The target is a bacterial transferase hexapeptide (six repeat-containing protein).

Target sequence: MHLSTGPEGRLVLGERVFLNSGVVVSAQRSIEIGDDCKIGDMTALYDSNFHQIEEGAEVGVAPVRLGRNVWLGRGVVVLPGVTIGDHSVVGAGSVVTAAIPPGVLAAGNPARVLRPLRCSEAFRRR

Starting antibody Fv, with VH and VL each numbered sequentially: VH: QVQLVESGGGLVKPGGSLRLSCAASGFTLTDAFTSWVRQAPGKGLEWVGRIDPEAFGGTTDYAAPVKGRFTFSRDDSKNTLYLQMSSLKTEDTALYYCTTLRVESGETLEIFEYWGQGTLVTVSS VL: DIQMTQSPSSLSASVGDRVTITCRASQSIRIFVNWYQQKPGKAPKFLIYAANNLGGGVPSRFRGSGSGTDFTLTISSLQPEDFATYYCQQLVSYVETFGQGTKVEIK

Predicted structure:
């Protein structure tokens, strides 16, 4: 896994966060990952596009935030500005381009909410 | 290839018991949301219950008319979900389907819900 | 439990017609409604999830809309294979109830 910050970047990891093999987290401004999150292998979180998209434009930077007990599948990409609510699950291979509400299963490219999930505050054992 | 095959239906008298099976192939049942849905002859769809993936605690929920009489169980070695039905009533007469939701890859990730062909339960004197 | 009420119970239509079916929940279910198509003697076919998303392989003439308590399934140009019964289902409560169905018949 590769964790990096830019000169002004802030990366905050909660307690009991699991980052699998090949995970990339690159914070140019702010990425926060809440307690008990599990991040599947080869998943990437970026709060910046790193380069100007077009001549004269500023590099896009927007904070990324994962709530508590979020589970990201293998090979997920989380784009700048995304918030993923508590207890939500993102299916493998998904690209998250917009906010994911708490307590849902989402998947796809772009990721879409599929169904609500039954999650209690105590459910984190696996 | 994903396939669900129901079995175990038949004729039973009121108050009797049956165990339905849903054998899955092409995926692992403990990784999926799996439900039973029934349809009385000439009637609409009625949700019976759901079992969650093991990753979500393997919890079960049942429709009010069957709660306390119907119970899920799984045999992981056979990749099979069971519906144990007891204290059967004539209103339990229906075709019983097993269903599961899956995300499948292609050019994009797509969502499918697979259904078996159903197994008929007849509860009659 | 959340009750799902479909309207109409049945309708008659011709090939090429625009068909609209509604589903009302007894309380808010946000966007968590699925739609299904069922032909006689066949298992139901998954059409729409989370109010407005097409399932895999579903033709684009099907469209779902709505949020809260009121939801709509629209078929923009009815095809011969679309004569069937349609059901909505809510997924918000732990008990995932279906509507009673809407039969779409040839006129």
């Amino acid at each position: 896994m590769h964790l990096s910050t830019g000169p002004e970047g802030r990366l905050v990891l909660g307690e009991r966060v699991f980052l699998n093999s090949g995970v990339v987290v690159s914070a140019q401004r702010s990425i926060e990952i809440g307690d008990d999150c599990k991040i599947g292998d080869m998943t990437a979180l970026y709060d910046s596009n790193f380069h100007q998209i077009e001549e004269g434009a500023e590099v896009g930077v927007a904070p990324v935030r994962l709530g508590r007990n979020v589970w990201l599948g293998r090979g997920v990409v989380v784009l700048p500005g995304v918030t993923i609510g508590d207890h939500s699950v993102v299916g493998a291979g998904s690209v998250v381009t917009a906010a994911i509400p708490p307590g849902v299963l989402a998947a796809g490219n772009p990721a879409r909410v599929l169904r609500p999930l039954r999650c209690s505050e105590a459910f984190r054992r696996r | 290839q994903v396939q669900l095959v129901e079995s175990g239906g038949g004729l039973v008298k009121p108050g009797g018991s049956l165990r339905l099976s849903c054998a899955a192939s092409g995926f692992t049942l403990t990784d999926a949301f799996t439900s039973w849905v029934r349809q009385a002859p000439g009637k609409g769809l009625e949700w019976v219950g759901r079992i969650d993936p093991e990753a979500f605690g393997g919890t079960t929920d049942y429709a009010a008319p069957v709660k306390g009489r119907f119970t899920f169980s799984r045999d992981d070695s056979k990749n099979t979900l069971y519906l144990q039905m007891s204290s059967l009533k004539t209103e339990d007469t229906a075709l019983y389907y097993c269903t599961t939701l899956r995300v499948e890859s292609g050019e994009t990730l797509e969502i499918f819900e697979y259904w078996g062909q159903g197994t008929l339960v007849t509860v009659s004197s | 439990d959340i009750q799902m009420t479909q309207s109409p119970s049945s309708l008659s239509a011709s090939v090429g017609d625009r068909v609209t079916i509604t589903c009302r929940a007894s309380q808010s279910i946000r966007i968590f409604v699925n739609w299904y198509q069922q032909k006689p003697g066949k298992a139901p076919k998954f059409l729409i999830y989370a109010a407005n998303n097409l399932g895999g392989g579903v033709p684009s003439r099907f469209r779902g809309s709505g949020s809260g308590t009121d939801f709509t399934l629209t078929i923009s140009s009815l095809q011969p294979e679309d004569f069937a019964t349609y059901y909505c289902q809510q997924l918000v409560s732990y008990v995932e109830t279906f509507g009673q169905g809407t039969k779409v018949e040839i006129k």

All structures and binding outcomes described here are computed predictions, and none has been measured.

## Design 1

VH p.Phe56Met is combined with VL p.Phe32Leu and p.Tyr49Asn. In the starting Fv, the first incumbent, VH Phe56 rests against target Trp71, Val89 and Leu117. VL Phe32 covers target Val113, Arg115 and Pro116, and VL Tyr49 meets target Leu114.

Predicted affinity decreases sharply, and no reliable binding pose emerges. Removing aromatic rings from these largely nonpolar surfaces probably costs packing, although the replacements cannot be judged separately.

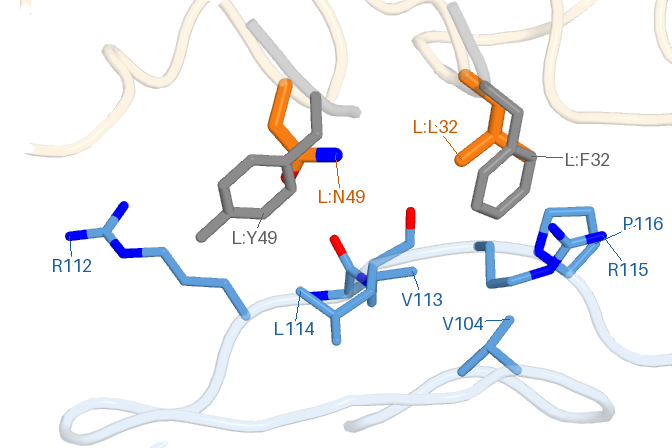
VL p.Phe32Leu and p.Tyr49Asn are overlaid on the incumbent pose near target Val104 and Arg112 to Pro116, with old side chains gray, new ones orange and target residues blue. Throughout, dashed lines are the polar contacts of just the one model drawn; a bond that most other predictions lack is treated as absent in the text.

## Design 2

VH p.Phe56Gln and VL p.Phe32Gln alter the same two phenylalanines, while VL p.Tyr94Val replaces a ring lying against target Arg118.

The result is a large predicted loss, with the complex too uncertain to assign contacts. Polar glutamine is plausibly a poor substitute for phenylalanine beside hydrophobic side chains, and the short valine may also contribute.

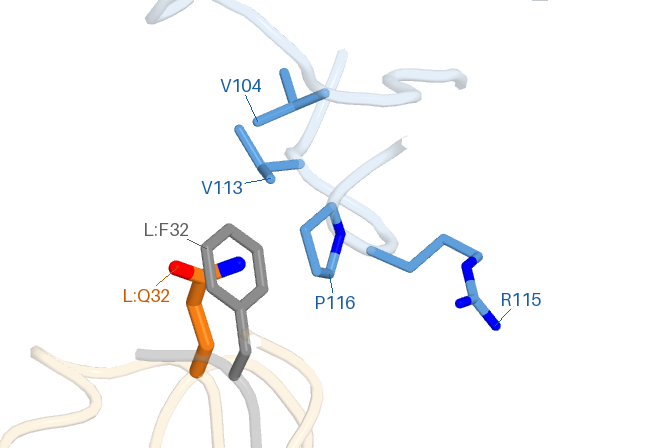
VL p.Phe32Gln is overlaid on the incumbent pose beside target Val104, Val113, Arg115 and Pro116.

## Design 3

This design pairs VH p.Phe33Tyr with VL p.Ala50Leu. VH Phe33 contacts target Arg115 and Leu117, whereas VL Ala50 only grazes target Val113 and Leu114.

The pair is predicted to be strongly deleterious, and the Fv cannot be placed with confidence. Either the added hydroxyl or the bulkier leucine could crowd the interface.

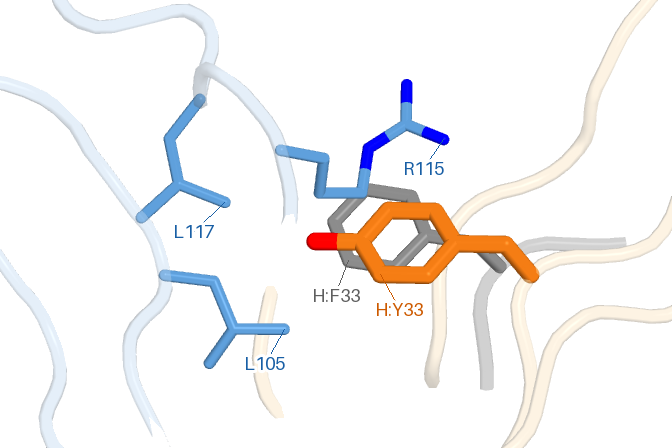
VH p.Phe33Tyr is shown with target Leu105, Arg115 and Leu117.

## Design 4

CDR-H3 receives VH p.Leu101Glu and p.Leu109Arg. VH Leu101 lightly brushes target Arg115, and VH Leu109 lies over target Gly93 and Gly108.

Predicted affinity is essentially unchanged, so the incumbent stays. VH Glu101 forms a salt bridge with target Arg115, while VH Arg109 finds no lasting partner. Elsewhere, VL gains contacts with target Val104 and Arg112, but VH Phe33 leaves target Leu117 and VH Val103 leaves target Ala107. These changes may offset one another.

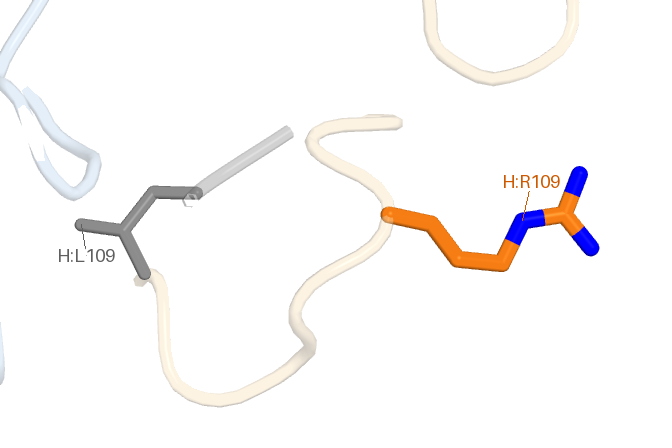
VH p.Leu109Arg is shown with the incumbent overlaid on the new pose and no target residue near enough to draw.

## Design 5

VH p.Arg50Ile removes a positive charge close to target Arg115 and Arg118, and VL p.Tyr94Met replaces the ring against the latter.

The combination is predicted to be neutral and is not retained. VH Ile50 sits against target Arg118, but VL Met94 scarcely reaches that residue, and VH Val103 loses target Ala107. Relief of charge repulsion may be balanced by poorer packing.

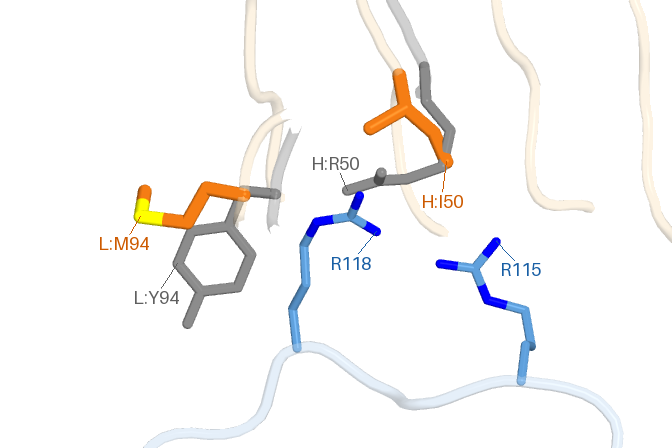
VH p.Arg50Ile and VL p.Tyr94Met appear beside target Arg115 and Arg118.

## Design 6

VL p.Tyr94Met, at the contact with target Arg118, now accompanies VL p.Arg30His. VL Arg30 makes only marginal contact with target Pro101 and Val104.

Predicted affinity is far lower, and no dependable pose is found. Because the methionine is tolerated in design 5, either the histidine is costly or that tolerance depends on VH Ile50. The sparse contacts of VL Arg30 do not explain the loss.

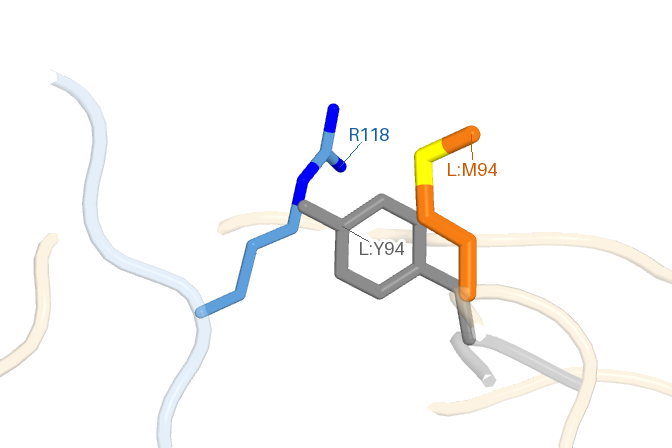
VL p.Tyr94Met is shown next to target Arg118.

## Design 7

VH p.Asp52Gln joins VL p.Tyr94Met. VH Asp52 has no persistent target contact, while VL Tyr94 leans on target Arg118.

A large predicted loss follows, leaving the binding mode unresolved. The aspartate might support the shape of CDR-H2 or offset nearby positive charge, but its effect is not separated from that of the methionine.

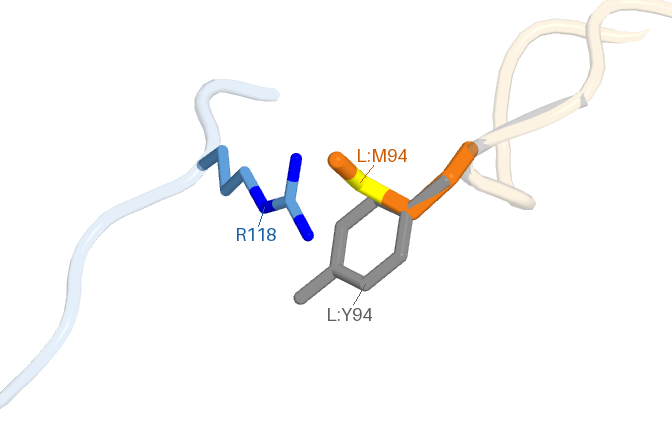
VL p.Tyr94Met is overlaid on the incumbent pose beside target Arg118.

## Design 8

The replacements are VH p.Val103Ile, VL p.Phe32Tyr and VL p.Tyr49Gln. VH Val103 contacts target Ala107, and the two VL rings together cover target Val113 to Pro116.

Predicted affinity decreases greatly, with no trustworthy pose to inspect. As in design 1, both VL rings are altered, which suggests that their fit along this stretch matters. The larger isoleucine could also be responsible.

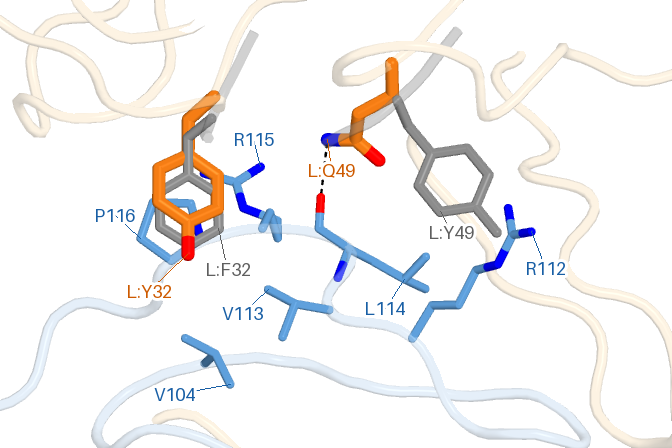
VL p.Phe32Tyr and p.Tyr49Gln are shown with target Val104 and Arg112 to Pro116.

## Design 9

VH p.Thr59Asp is paired with VL p.Leu91Ile. VH Thr59 just reaches target Arg118, and VL Leu91 rests against target Arg115 and Pro116.

Predicted affinity increases, and this design becomes the incumbent. VH Asp59 lies against target Arg118 and forms a salt bridge with it, while VL Ile91 keeps the leucine's partners. Charge complementarity is a plausible explanation, although the differently branched isoleucine may also fit better.

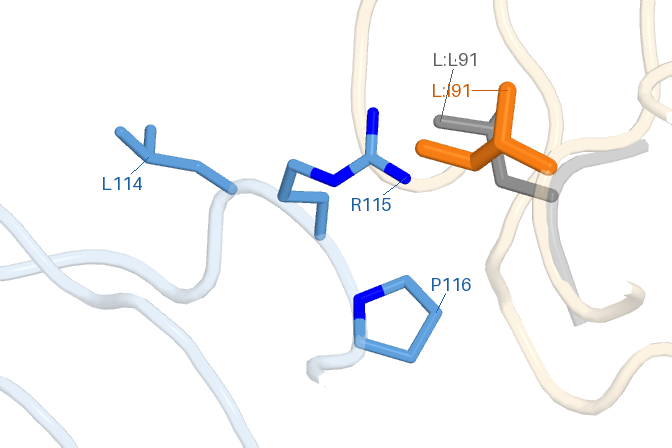
VL p.Leu91Ile is shown with target Leu114, Arg115 and Pro116.

## Design 10

VL p.Phe32Leu changes the ring over target Val113, Arg115 and Pro116, and VL p.Tyr94Arg changes the one against target Arg118.

Together they are predicted to be highly deleterious, and the Fv has no well-defined placement. Leucine probably covers less surface than phenylalanine, and the new arginine may repel target Arg118.

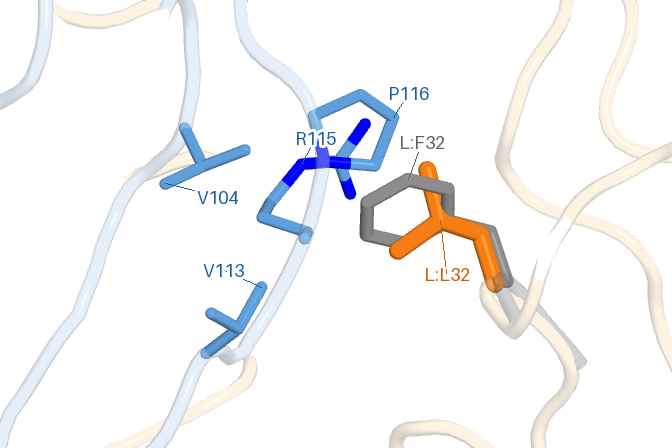
VL p.Phe32Leu is overlaid on the incumbent pose near target Val104, Val113, Arg115 and Pro116.

## Design 11

CDR-L3 receives VL p.Val92Tyr and p.Tyr94Asp. VL Val92 skims target Pro116, and VL Tyr94 contacts target Arg118.

Predicted affinity holds about level, and neither replacement is kept. VL Tyr92 remains peripheral despite its size, while VL Asp94 forms a salt bridge with target Arg118. The ion pair may simply compensate for the lost ring.

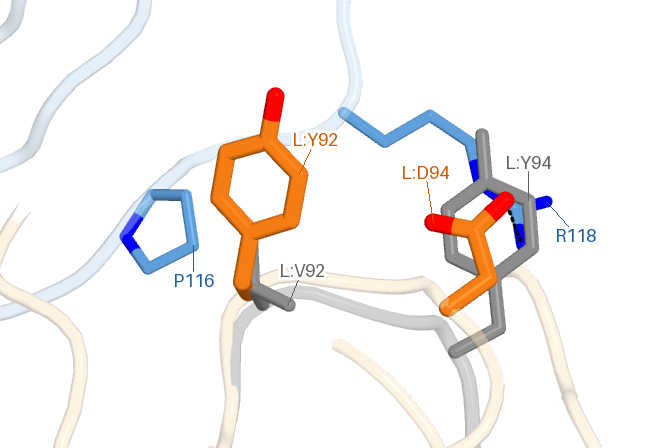
VL p.Val92Tyr and p.Tyr94Asp appear with target Pro116 and Arg118.

## Design 12

VH p.Phe33Tyr is combined with VL p.Ile31Gln and p.Tyr94Asp. VH Phe33 touches target Arg115 and Leu117, VL Ile31 touches target Val113, and VL Tyr94 touches target Arg118.

The set is predicted to be neutral, leaving the incumbent in place. VH Tyr33 keeps only target Arg115, VL Gln31 hardly meets target Val113, and VL Asp94 again pairs with target Arg118. Tolerance of the tyrosine points toward VL p.Ala50Leu as the difficulty in design 3, although the backgrounds differ.

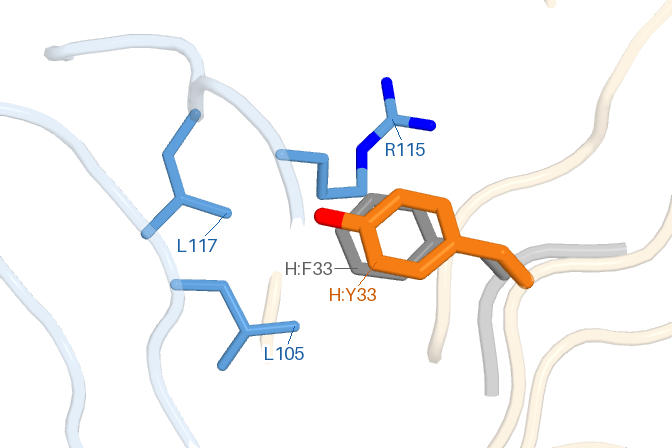
VH p.Phe33Tyr is drawn beside target Leu105, Arg115 and Leu117.

## Design 13

VH p.Phe33Tyr, at the contact with target Arg115 and Leu117, accompanies VH p.Leu109Gly and VL p.Ile29Val. VH Leu109 lies over target Gly93 and Gly108, while VL Ile29 has no consistent target partner.

Predicted affinity is higher, and all three replacements pass into the new incumbent. VH Gly109 forms a main-chain hydrogen bond with target Asn109. VH Ser105 gains another with target Ala92 and settles against target Gly93, and VH Val103 shifts from target Ala107 to Leu105. VH Tyr33 retains only target Arg115, and VL Val29 still makes no stable contact.

Glycine, small and flexible, may let CDR-H3 approach the backbone of the target's loops, but no design isolates its contribution.

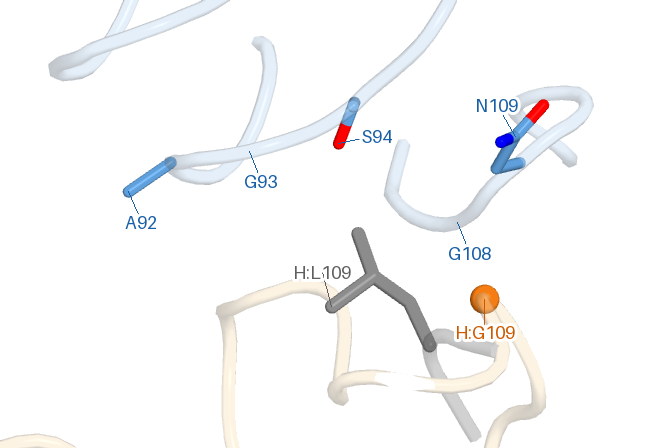
VH p.Leu109Gly is shown with target Ala92, Gly93, Ser94, Gly108 and Asn109.

## Design 14

The reversion VH p.Asp59Thr is paired with VL p.Tyr94Asp. In this incumbent, VH Asp59 only grazes target Arg118, while VL Tyr94 lies against it.

There is no appreciable predicted gain or loss, and the incumbent stands. VH Thr59 contacts target Arg118, and VL Asp94 forms a salt bridge with it. This arginine appears able to accept an acidic partner from either chain.

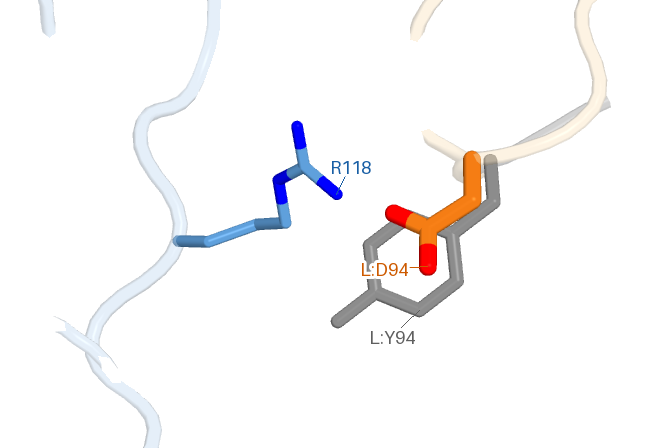
VL p.Tyr94Asp is shown beside target Arg118.

## Overall design and target preferences

The best design is design 13, carrying VH p.Phe33Tyr, p.Thr59Asp and p.Leu109Gly with VL p.Ile29Val and p.Leu91Ile. Its predicted affinity is far higher than that of the starting Fv, and its interface is modelled with moderate confidence.

Final sequence: VH: QVQLVESGGGLVKPGGSLRLSCAASGFTLTDAYTSWVRQAPGKGLEWVGRIDPEAFGGDTDYAAPVKGRFTFSRDDSKNTLYLQMSSLKTEDTALYYCTTLRVESGETGEIFEYWGQGTLVTVSS VL: DIQMTQSPSSLSASVGDRVTITCRASQSVRIFVNWYQQKPGKAPKFLIYAANNLGGGVPSRFRGSGSGTDFTLTISSLQPEDFATYYCQQIVSYVETFGQGTKVEIK

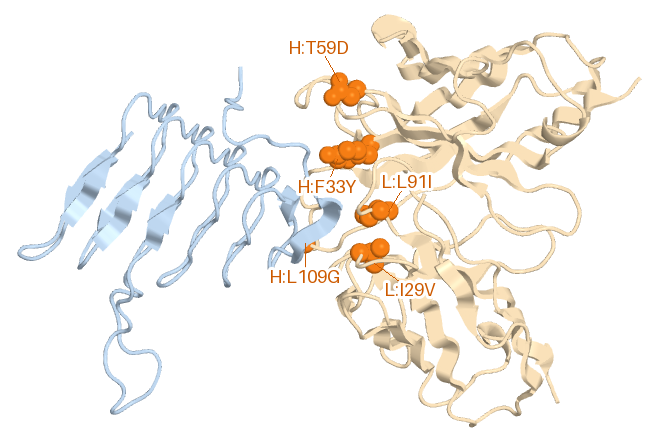
The final complex is shown with the target pale blue, the Fv pale orange and side chains that differ from the start as orange spheres.

The predictions favor aromatic and aliphatic cover of the target's strands. VH Phe56 engages target Trp71, Val89, Leu105 and Leu117, while VH Ile111 and VL Ile31, Phe32, Tyr49 and Ile91 line target Arg112 to Pro116. Every design replacing VH Phe56, VL Phe32 or VL Tyr49 shows a large predicted loss, though always with multiple replacements present.

Around the target's arginines, the favored arrangement combines packing with acidic partners. Target Arg115 meets VH Tyr33, VH Leu101 and VL Glu96. Target Arg118 meets VL Tyr94 and, in the final model, forms salt bridges with VH Asp52 and Asp61. Near the target's glycine-containing loops, the predictions favor a CDR-H3 that makes backbone hydrogen bonds, with glycine at VH position 109.

Less certainly, they argue against bulk at VL position 50, positive charge at VL position 94, and replacing VH Asp52 or VL Arg30. An added salt bridge does not assure a predicted gain when packing is given up alongside it.